The target was a hemerythrin-like domain from Alphaproteobacteria, and the chain studied may be one domain of a longer protein. Proteins of this family typically fold as a bundle of helices, often around a metal centre.

Target sequence: MSIFTWQDAYSVDEGMIDTQHKKLLKIAETLFNAVLAQKEEKYIESCFDDLLSYTQKHFNDEETYFKKIGSEKLSPHAEEHKVLATELQNVWQMELLGFNDEKGRELLTWVEDRLIPHMMIDDSEAFHSAKD

The site combined a greasy patch with a strongly charged edge. The target's N-terminal loop supplied M1, S2, I3 and Q7, followed by A9 and Y10 at the start of a helix. I116, P117, M120 and I121 continued the apolar surface, while E112, D113 and D122 gave it an acidic border. Further along lay E87, N90, V91, M94 and L97, then R105, E106 and T109, where opposite charges sat side by side.

The binder was a minibinder of 93 residues with three helices.

Starting binder sequence: QSLESMSKEELLERYRRRRTRAKTYNARADRFLARSDATTPAGYRAEIAEAQAKLDALEARKAASDEDDEDLNSEIQYYKVLLEGLYIRLRAL

Computed backbone of the complex, before any changes:
Amino acid sequence: MSIFTWQDAYSVDEGMIDTQHKKLLKIAETLFNAVLAQKEEKYIESCFDDLLSYTQKHFNDEETYFKKIGSEKLSPHAEEHKVLATELQNVWQMELLGFNDEKGRELLTWVEDRLIPHMMIDDSEAFHSAKD
Amino acid sequence: QSLESMSKEELLERYRRRRTRAKTYNARADRFLARSDATTPAGYRAEIAEAQAKLDALEARKAASDEDDEDLNSEIQYYKVLLEGLYIRLRAL
């Protein structure tokens, strides 16, 4: 069983947020598997570009949605998104430079320690703090 | 216990604990970097060498253990995050 496998308990809105979270986990899994399989460097870089691009798109869409519904958590949520995006870039920089012996391990750690907690806890709090 | 067998409440506790531990080792690394007076490539390389030696010893301890040790894992992650920050500073010179 993989940490990238969607759990029903991760659900926030049964809509756009959940759809994009599922896709985000799938894109992250594709990158991780490419690293483990030692695919060509250019292909692995394209997988990372996909993950970073989709992460930024998802964060932007989520912020737009939270603004539309009047979430009281919008501002701190947007700041957390900036931190997460920076962390992902730093993790990739270290993976690309080969500073540890176990390829993909830091990506897994970031997903498990930062991304999933953000999805399950912070996104849920922001969604449920919306004004009617 | 596998992730699929956990209740929502068990998953929430797991991820709250992981988030708390991550914020702690990130903050510790930030404090080290804020206090560092290294300003030269040699200074940063010395700090990198010391942090790498600590990380290597911790990884060896983890490889020798059959059990998941959350405190050991957090210490390992502290040094990895610290090394990331030191390399970024070194490359900026």

In the starting model, helix 1 of the binder did much of the work. Its L11, L12 and Y15 covered the target's M120, and its R14, R18 and R19 paired with the acidic border. Helix 3 reached the second region through Q77, K80, E84 and Y87. The structures and the outcomes reported here were all computed; none was measured in an experiment. Each candidate below was compared with the working design, which at first was this starting binder.

The first candidate carried Y to F at position 25, and its predicted binding was far weaker, so the working design stayed unchanged. In helix 1 of the binder, Y25 had made a hydrogen bond to the target's D113. F25 kept the ring but lost the hydroxyl, and made no lasting contact with the target. New contacts from the binder's I88 and R91 did not make up for this. The likely reason is that an acidic neighbour was left without a polar partner.

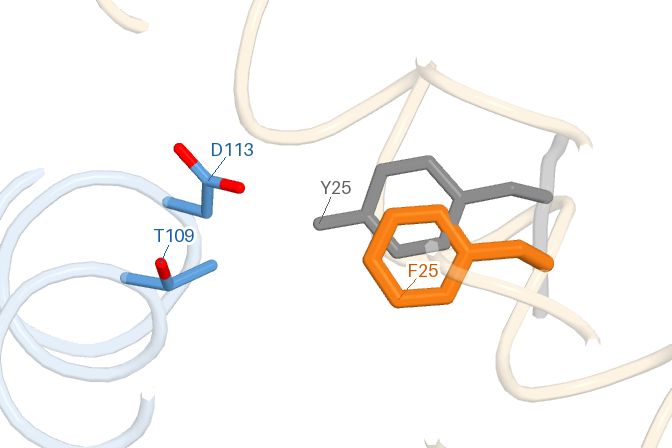
Close-up of Y25F with the target's T109 and D113; the old side chain is gray, the new one orange and the target's residues blue. The close-ups each come from a single predicted structure, whose polar contacts are dashed; some don't hold up in repeat predictions, and the text doesn't count them.

Q to E at position 77 was tried next on the same working design and was predicted to be very damaging; it was not kept. Q77, in helix 3 of the binder, had rested against the target's T109, close to E106. With E77 the model no longer settled on a trustworthy placement, so no new contacts can be read from it. Placing a negative charge near the target's acidic E106 probably counted against it.

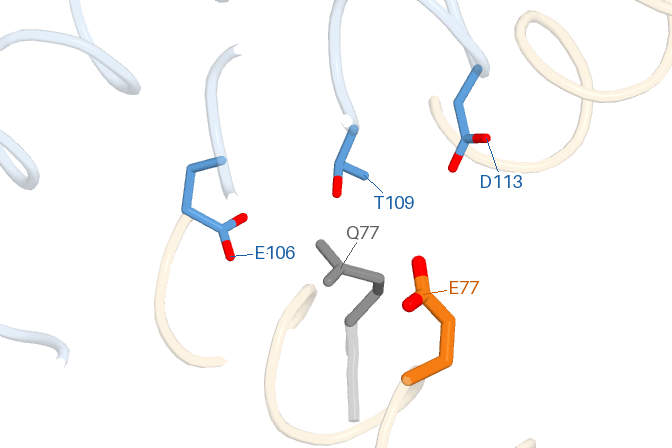
Close-up of Q77E, with the variant laid onto the earlier design's pose, near the target's E106, T109 and D113.

I to M at position 76 brought a large predicted loss, and the working design again stood. This helix 3 residue had no lasting contact with the target as isoleucine, and had none as methionine. The only recorded changes were that the binder's K62 and K80 no longer sat close to the like-charged R105 of the target, which should have helped if anything. The contacts therefore do not explain the result.

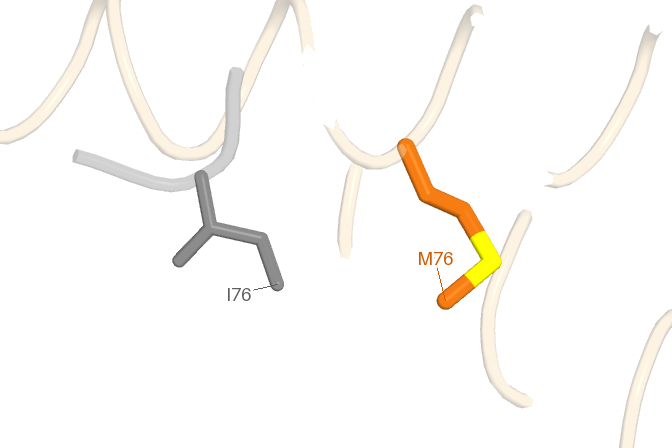
Close-up of I76M, with the old binder laid onto the new pose; no target residue is near enough to be drawn.

With L to T at position 11, computed binding went down clearly, and the mutation was dropped. L11, in helix 1, had covered the target's M120. T11 still touched M120 and also reached A9, but the binder's L3 lost its contact with the target's I3, and Y15 lost both its hydrogen bond to Y10 and its packing there. A smaller, more polar side chain probably filled this greasy spot less well.

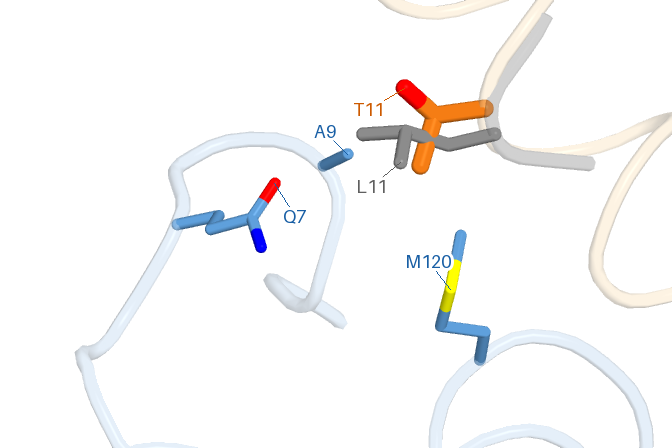
Close-up of L11T with the target's Q7, A9 and M120.

L to Y at position 3 was predicted to be strongly harmful, leaving the working design as it was. In the loop before helix 1, the binder's L3 had sat against the target's I3. Y3 kept that contact and added a hydrogen bond to the target's E112, so on paper it gained. The contact list gives no reason for the drop; the greater bulk of tyrosine may have been hard to fit.

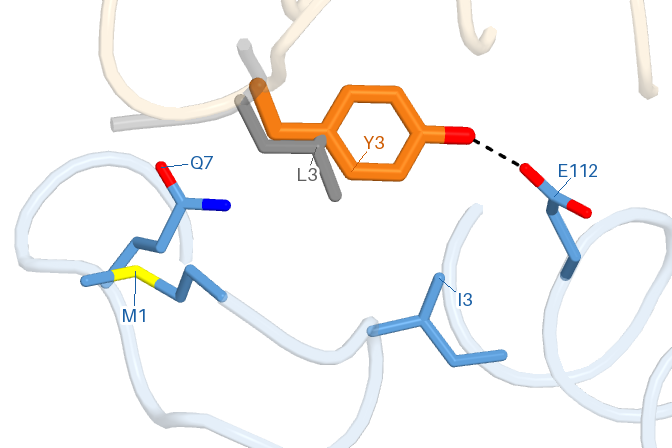
Close-up of L3Y with the target's M1, I3, Q7 and E112.

Next came E to F at position 4, for which predicted binding was weaker, and it was not carried forward. E4, also in the loop, had made only a marginal contact with the target's Q7. F4 lay against M1, T5 and Q7, and the binder's R91 gained a hydrogen bond to the backbone of Q93. In exchange, the binder's Y87 lost its packing on F99. Whether that loss accounts for the result is unclear, but added greasy contact at this edge brought no predicted benefit.

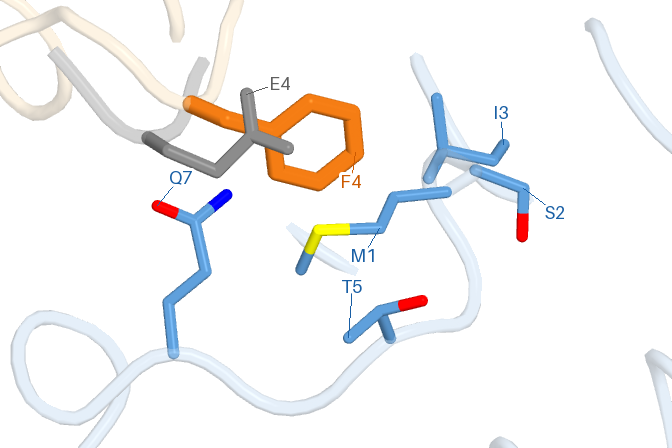
Close-up of E4F with the target's M1, S2, I3, T5 and Q7.

The mutation E to W at position 84 gave a large drop in computed binding and was set aside. E84, in helix 3, had packed on the target's M94. The whole binder moved in the new model, and W84 found no stable partner on the target. Y15 lost its contacts with Y10, and R19 no longer packed on P117. The bulk of tryptophan was probably poorly accommodated here, though the shift makes any single cause uncertain.

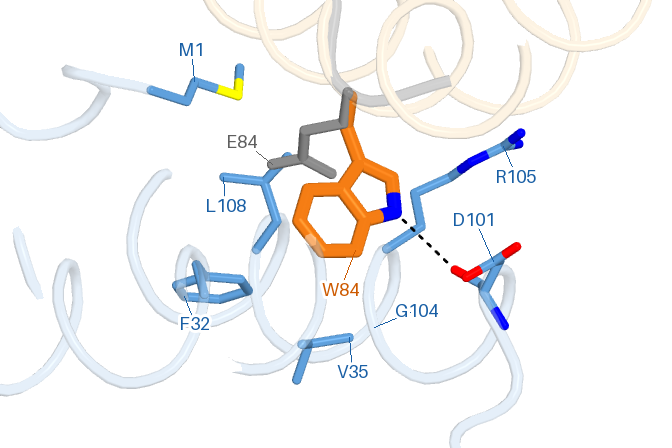
Close-up of E84W, with the old binder laid onto the new pose, near the target's M1, F32, V35, D101, G104, R105 and L108.

R to L at position 18 was predicted to be severely damaging, so the working design did not change. In helix 1, R18 had formed salt bridges with both E112 and D113 of the target and had packed on E112. For L18 the modelled placement was too uncertain to interpret. The plainest inference is one of charge: leucine cannot answer two acidic residues.

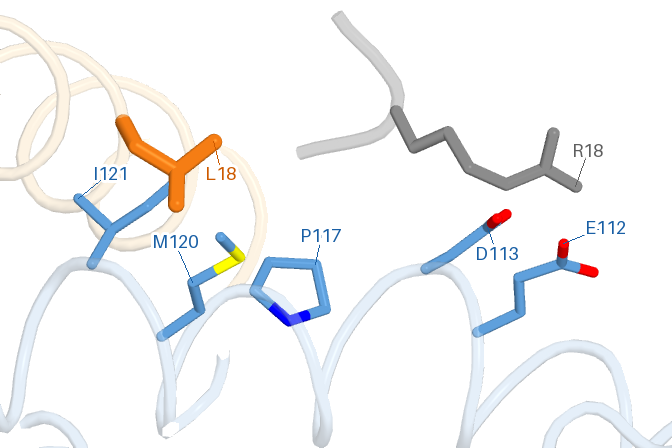
Close-up of R18L, with the variant laid onto the earlier design's pose, near the target's E112, D113, P117, M120 and I121.

E to R at position 84 was predicted to be advantageous, a plain gain, and this candidate became the working design. Where E84 had touched only M94 of the target, R84 lay along N90, V91 and M94, and the binder's I88 gained contact with N90. The binder's K62 and K80 also no longer crowded the target's R105. A long side chain that covers both polar and apolar neighbours seems to suit this spot, whereas the bulky tryptophan tried there earlier did not.

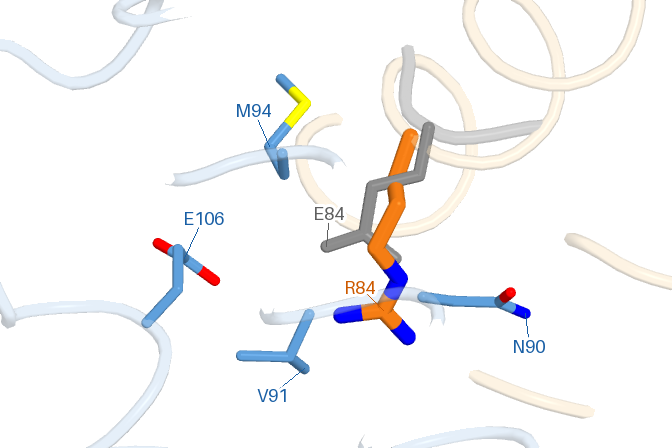
Close-up of E84R with the target's N90, V91, M94 and E106.

On this new working design, Y to R at position 25 left predicted binding about level and was not adopted. The hydrogen bond from Y25 to the target's D113 became a salt bridge from R25. The binder's K23 gained a salt bridge with the target's E80 but came close to the like-charged R114, while R84 lost V91 and Y87 lost M94. Either side chain could satisfy the acidic D113, which phenylalanine could not, and this probably explains why arginine was tolerated.

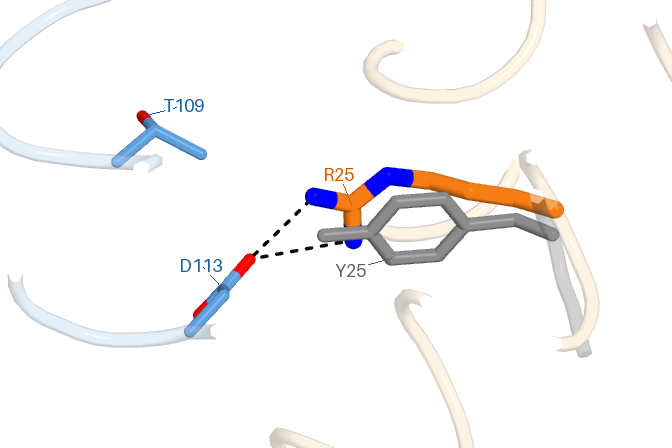
Close-up of Y25R with the target's T109 and D113.

L to F at position 11 was predicted to be very harmful, and the working design was retained. L11 had packed on the target's M120. With F11 the model gave no placement that could be relied on, so the fate of that contact is unknown. Phenylalanine is as greasy as leucine, so polarity is not the problem; its larger ring may simply have been too big for the space.

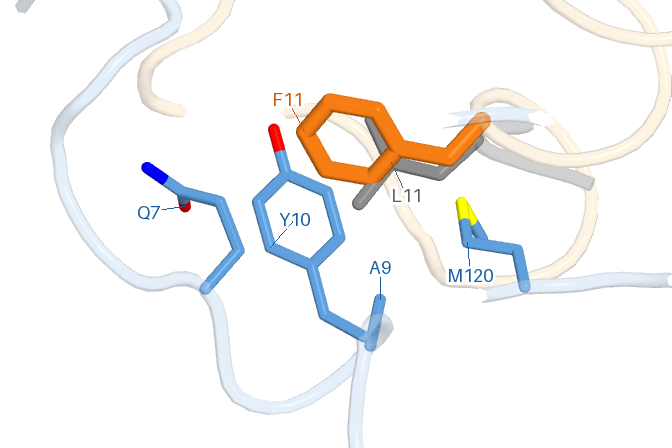
Close-up of L11F with the target's Q7, A9, Y10 and M120.

At the same position, L to K produced a predicted loss of ordinary size and was rejected. K11 turned from M120 to the target's Q7, making a hydrogen bond and packing there. The binder's R84 gained a salt bridge with E106 but gave up N90, Y15 stopped packing on Y10, and Y87 lost M94. A charged side chain probably could not replace leucine's greasy contact with M120.

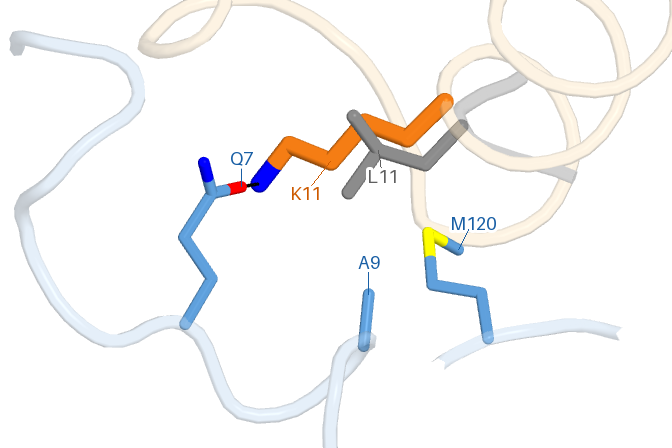
Close-up of L11K with the target's Q7, A9 and M120.

R to Y at position 14 made predicted binding stronger by a clear margin, and the candidate was carried forward as the working design. In helix 1, R14 had held the target's E112 through a salt bridge. Y14 held the same residue with a hydrogen bond and also packed against it, while the binder's N26 lost a hydrogen bond to E87. With R18 already paired to E112, a second positive charge may have mattered less than the broad contact of an aromatic ring.

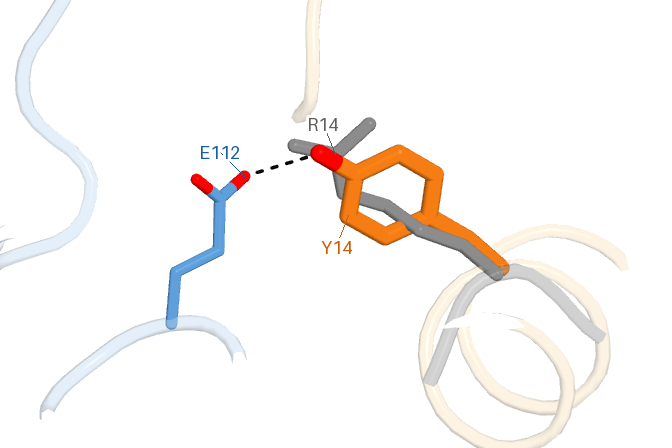
Close-up of R14Y with the target's E112.

Q to E at position 77 was tested again, now on the improved background, and its predicted binding was weaker; the working design held. Here Q77 had made a hydrogen bond to the target's E106 and packed on T109. E77 kept only a faint touch on T109. R84 gained a salt bridge with E106, but the binder's K80 lost both its packing and its salt bridge there. As before, a likely cause is repulsion between two negative charges.

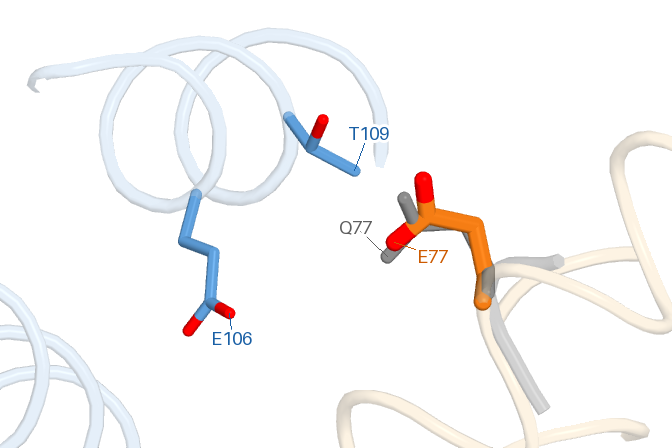
Close-up of Q77E on the later background, with the target's E106 and T109.

For L to I at position 83, computed binding was essentially unchanged, and the mutation was not taken up. This helix 3 residue had no lasting contact with the target in either form. The one recorded difference was that the binder's Y87 gained packing on L97. Exchanging one greasy side chain for another of the same size, away from the target, was predicted to be harmless.

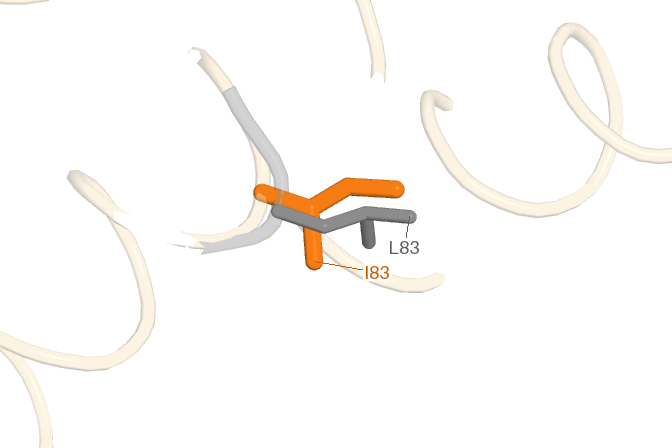
Close-up of L83I; no target residue is near enough to be drawn.

S to E at position 5 was likewise neutral in prediction, and the working design remained in place. Neither S5 nor E5, in the loop before helix 1, made a stable contact with the target. The binder's L11 picked up packing on Q7, without a visible benefit. A new negative charge was probably tolerated because it met nothing on the target.

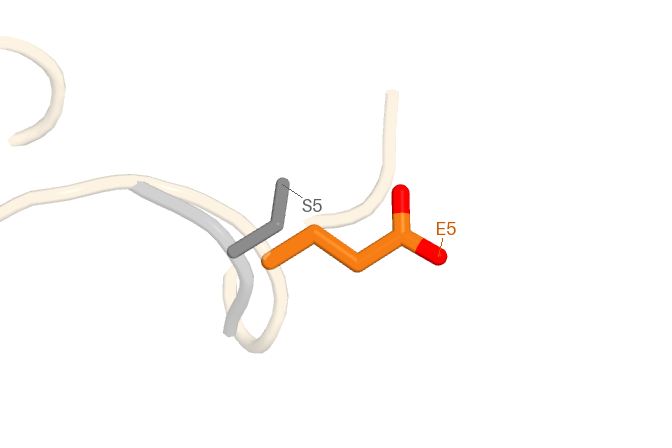
Close-up of S5E; no target residue is near enough to be drawn.

Q to R at position 77 was predicted to be tolerated, with no real change in binding, and was not carried forward. R77 replaced the hydrogen bond to the target's E106 with a salt bridge and still packed on T109, while the binder's K80 lost its packing on E106. Unlike glutamate, arginine carries a charge that suits E106, yet the stronger pairing gave no predicted advantage over glutamine.

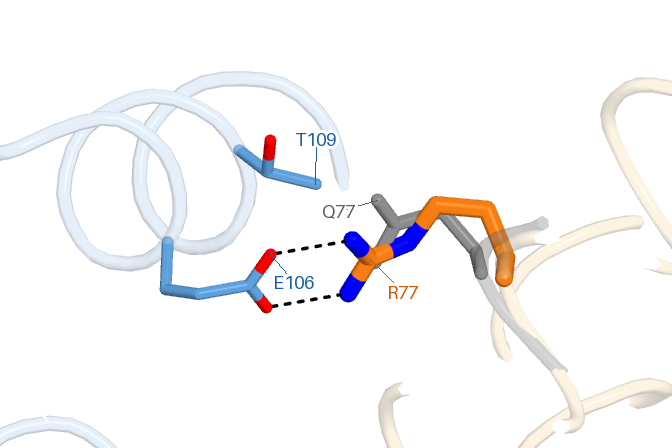
Close-up of Q77R with the target's E106 and T109.

F to E at position 32 made no meaningful difference to predicted binding, so the working design was kept. F32 of the binder, in helix 1, had no lasting contact with the target, and neither did E32. Even this drastic change from greasy to charged was predicted to be harmless, probably because the position lies away from the interface.

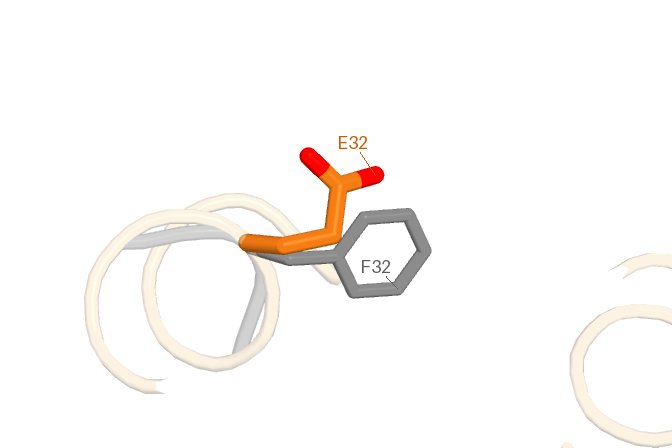
Close-up of F32E; no target residue is near enough to be drawn.

R to K at position 16 also left computed binding about where it was, and it did not replace the working design. R16, in helix 1, had packed on the target's I121, and K16 did the same. Both side chains are long and positively charged, which probably explains why the exchange was tolerated.

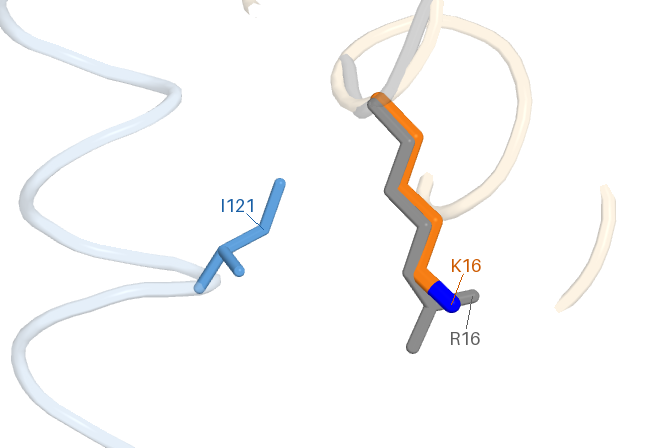
Close-up of R16K with the target's I121.

The best design overall was therefore the starting binder with E84R and R14Y together, and its predicted binding was far stronger than that of the start. Its modelled interface was confident. Y14 and R18 held E112, R18 and Y25 engaged D113, L11, L12 and Y15 covered M120, Q77 and K80 met E106, and R84 lay across N90, V91 and M94.

Final binder sequence: QSLESMSKEELLEYYRRRRTRAKTYNARADRFLARSDATTPAGYRAEIAEAQAKLDALEARKAASDEDDEDLNSEIQYYKVLLRGLYIRLRAL

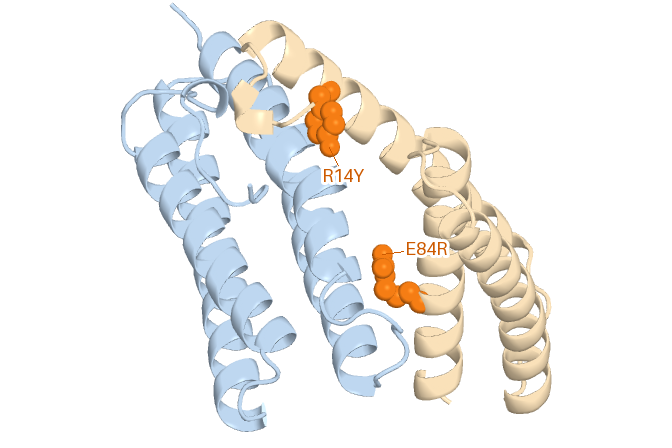
The whole final complex, with the target in pale blue, the binder in pale orange, and the side chains that differ from the start, at positions 14 and 84, as orange spheres.

Taken together, the predictions favored a binder that answers the target's acidic border with polar or positive side chains and covers its greasy patch with a well-fitted apolar one. Facing D113, position 25 needed a side chain able to pair with the acid: tyrosine and arginine served about equally, and phenylalanine did not. At position 18, arginine was favored over leucine, the only alternative tried. Facing E112, position 14 did better with tyrosine than with arginine, so an acidic neighbour does not always call for a positive charge.

Position 11, over M120, favored leucine: threonine, lysine and phenylalanine all lowered predicted binding, which points to a need for both greasiness and the right size. In the loop, tyrosine at position 3 and phenylalanine at position 4 were also unfavorable, even though each made new contacts, so a longer contact list was no guarantee of a better prediction.

Around E106, position 77 accepted glutamine or arginine, while glutamate was unfavorable on both backgrounds. Position 84 favored arginine over glutamate, and tryptophan was the worst of the three. Position 16 accepted either arginine or lysine against I121.

Away from the contacts, positions 5, 32 and 83 tolerated the changes tried, but position 76 did not tolerate methionine, for reasons the models leave open. Y15, R19 and K80 made prominent contacts but were never varied, so their importance is only suggested. What the predictions advise avoiding is a negative charge beside E106, the loss of polar partners for D113, and bulky replacements at positions 3, 11 and 84.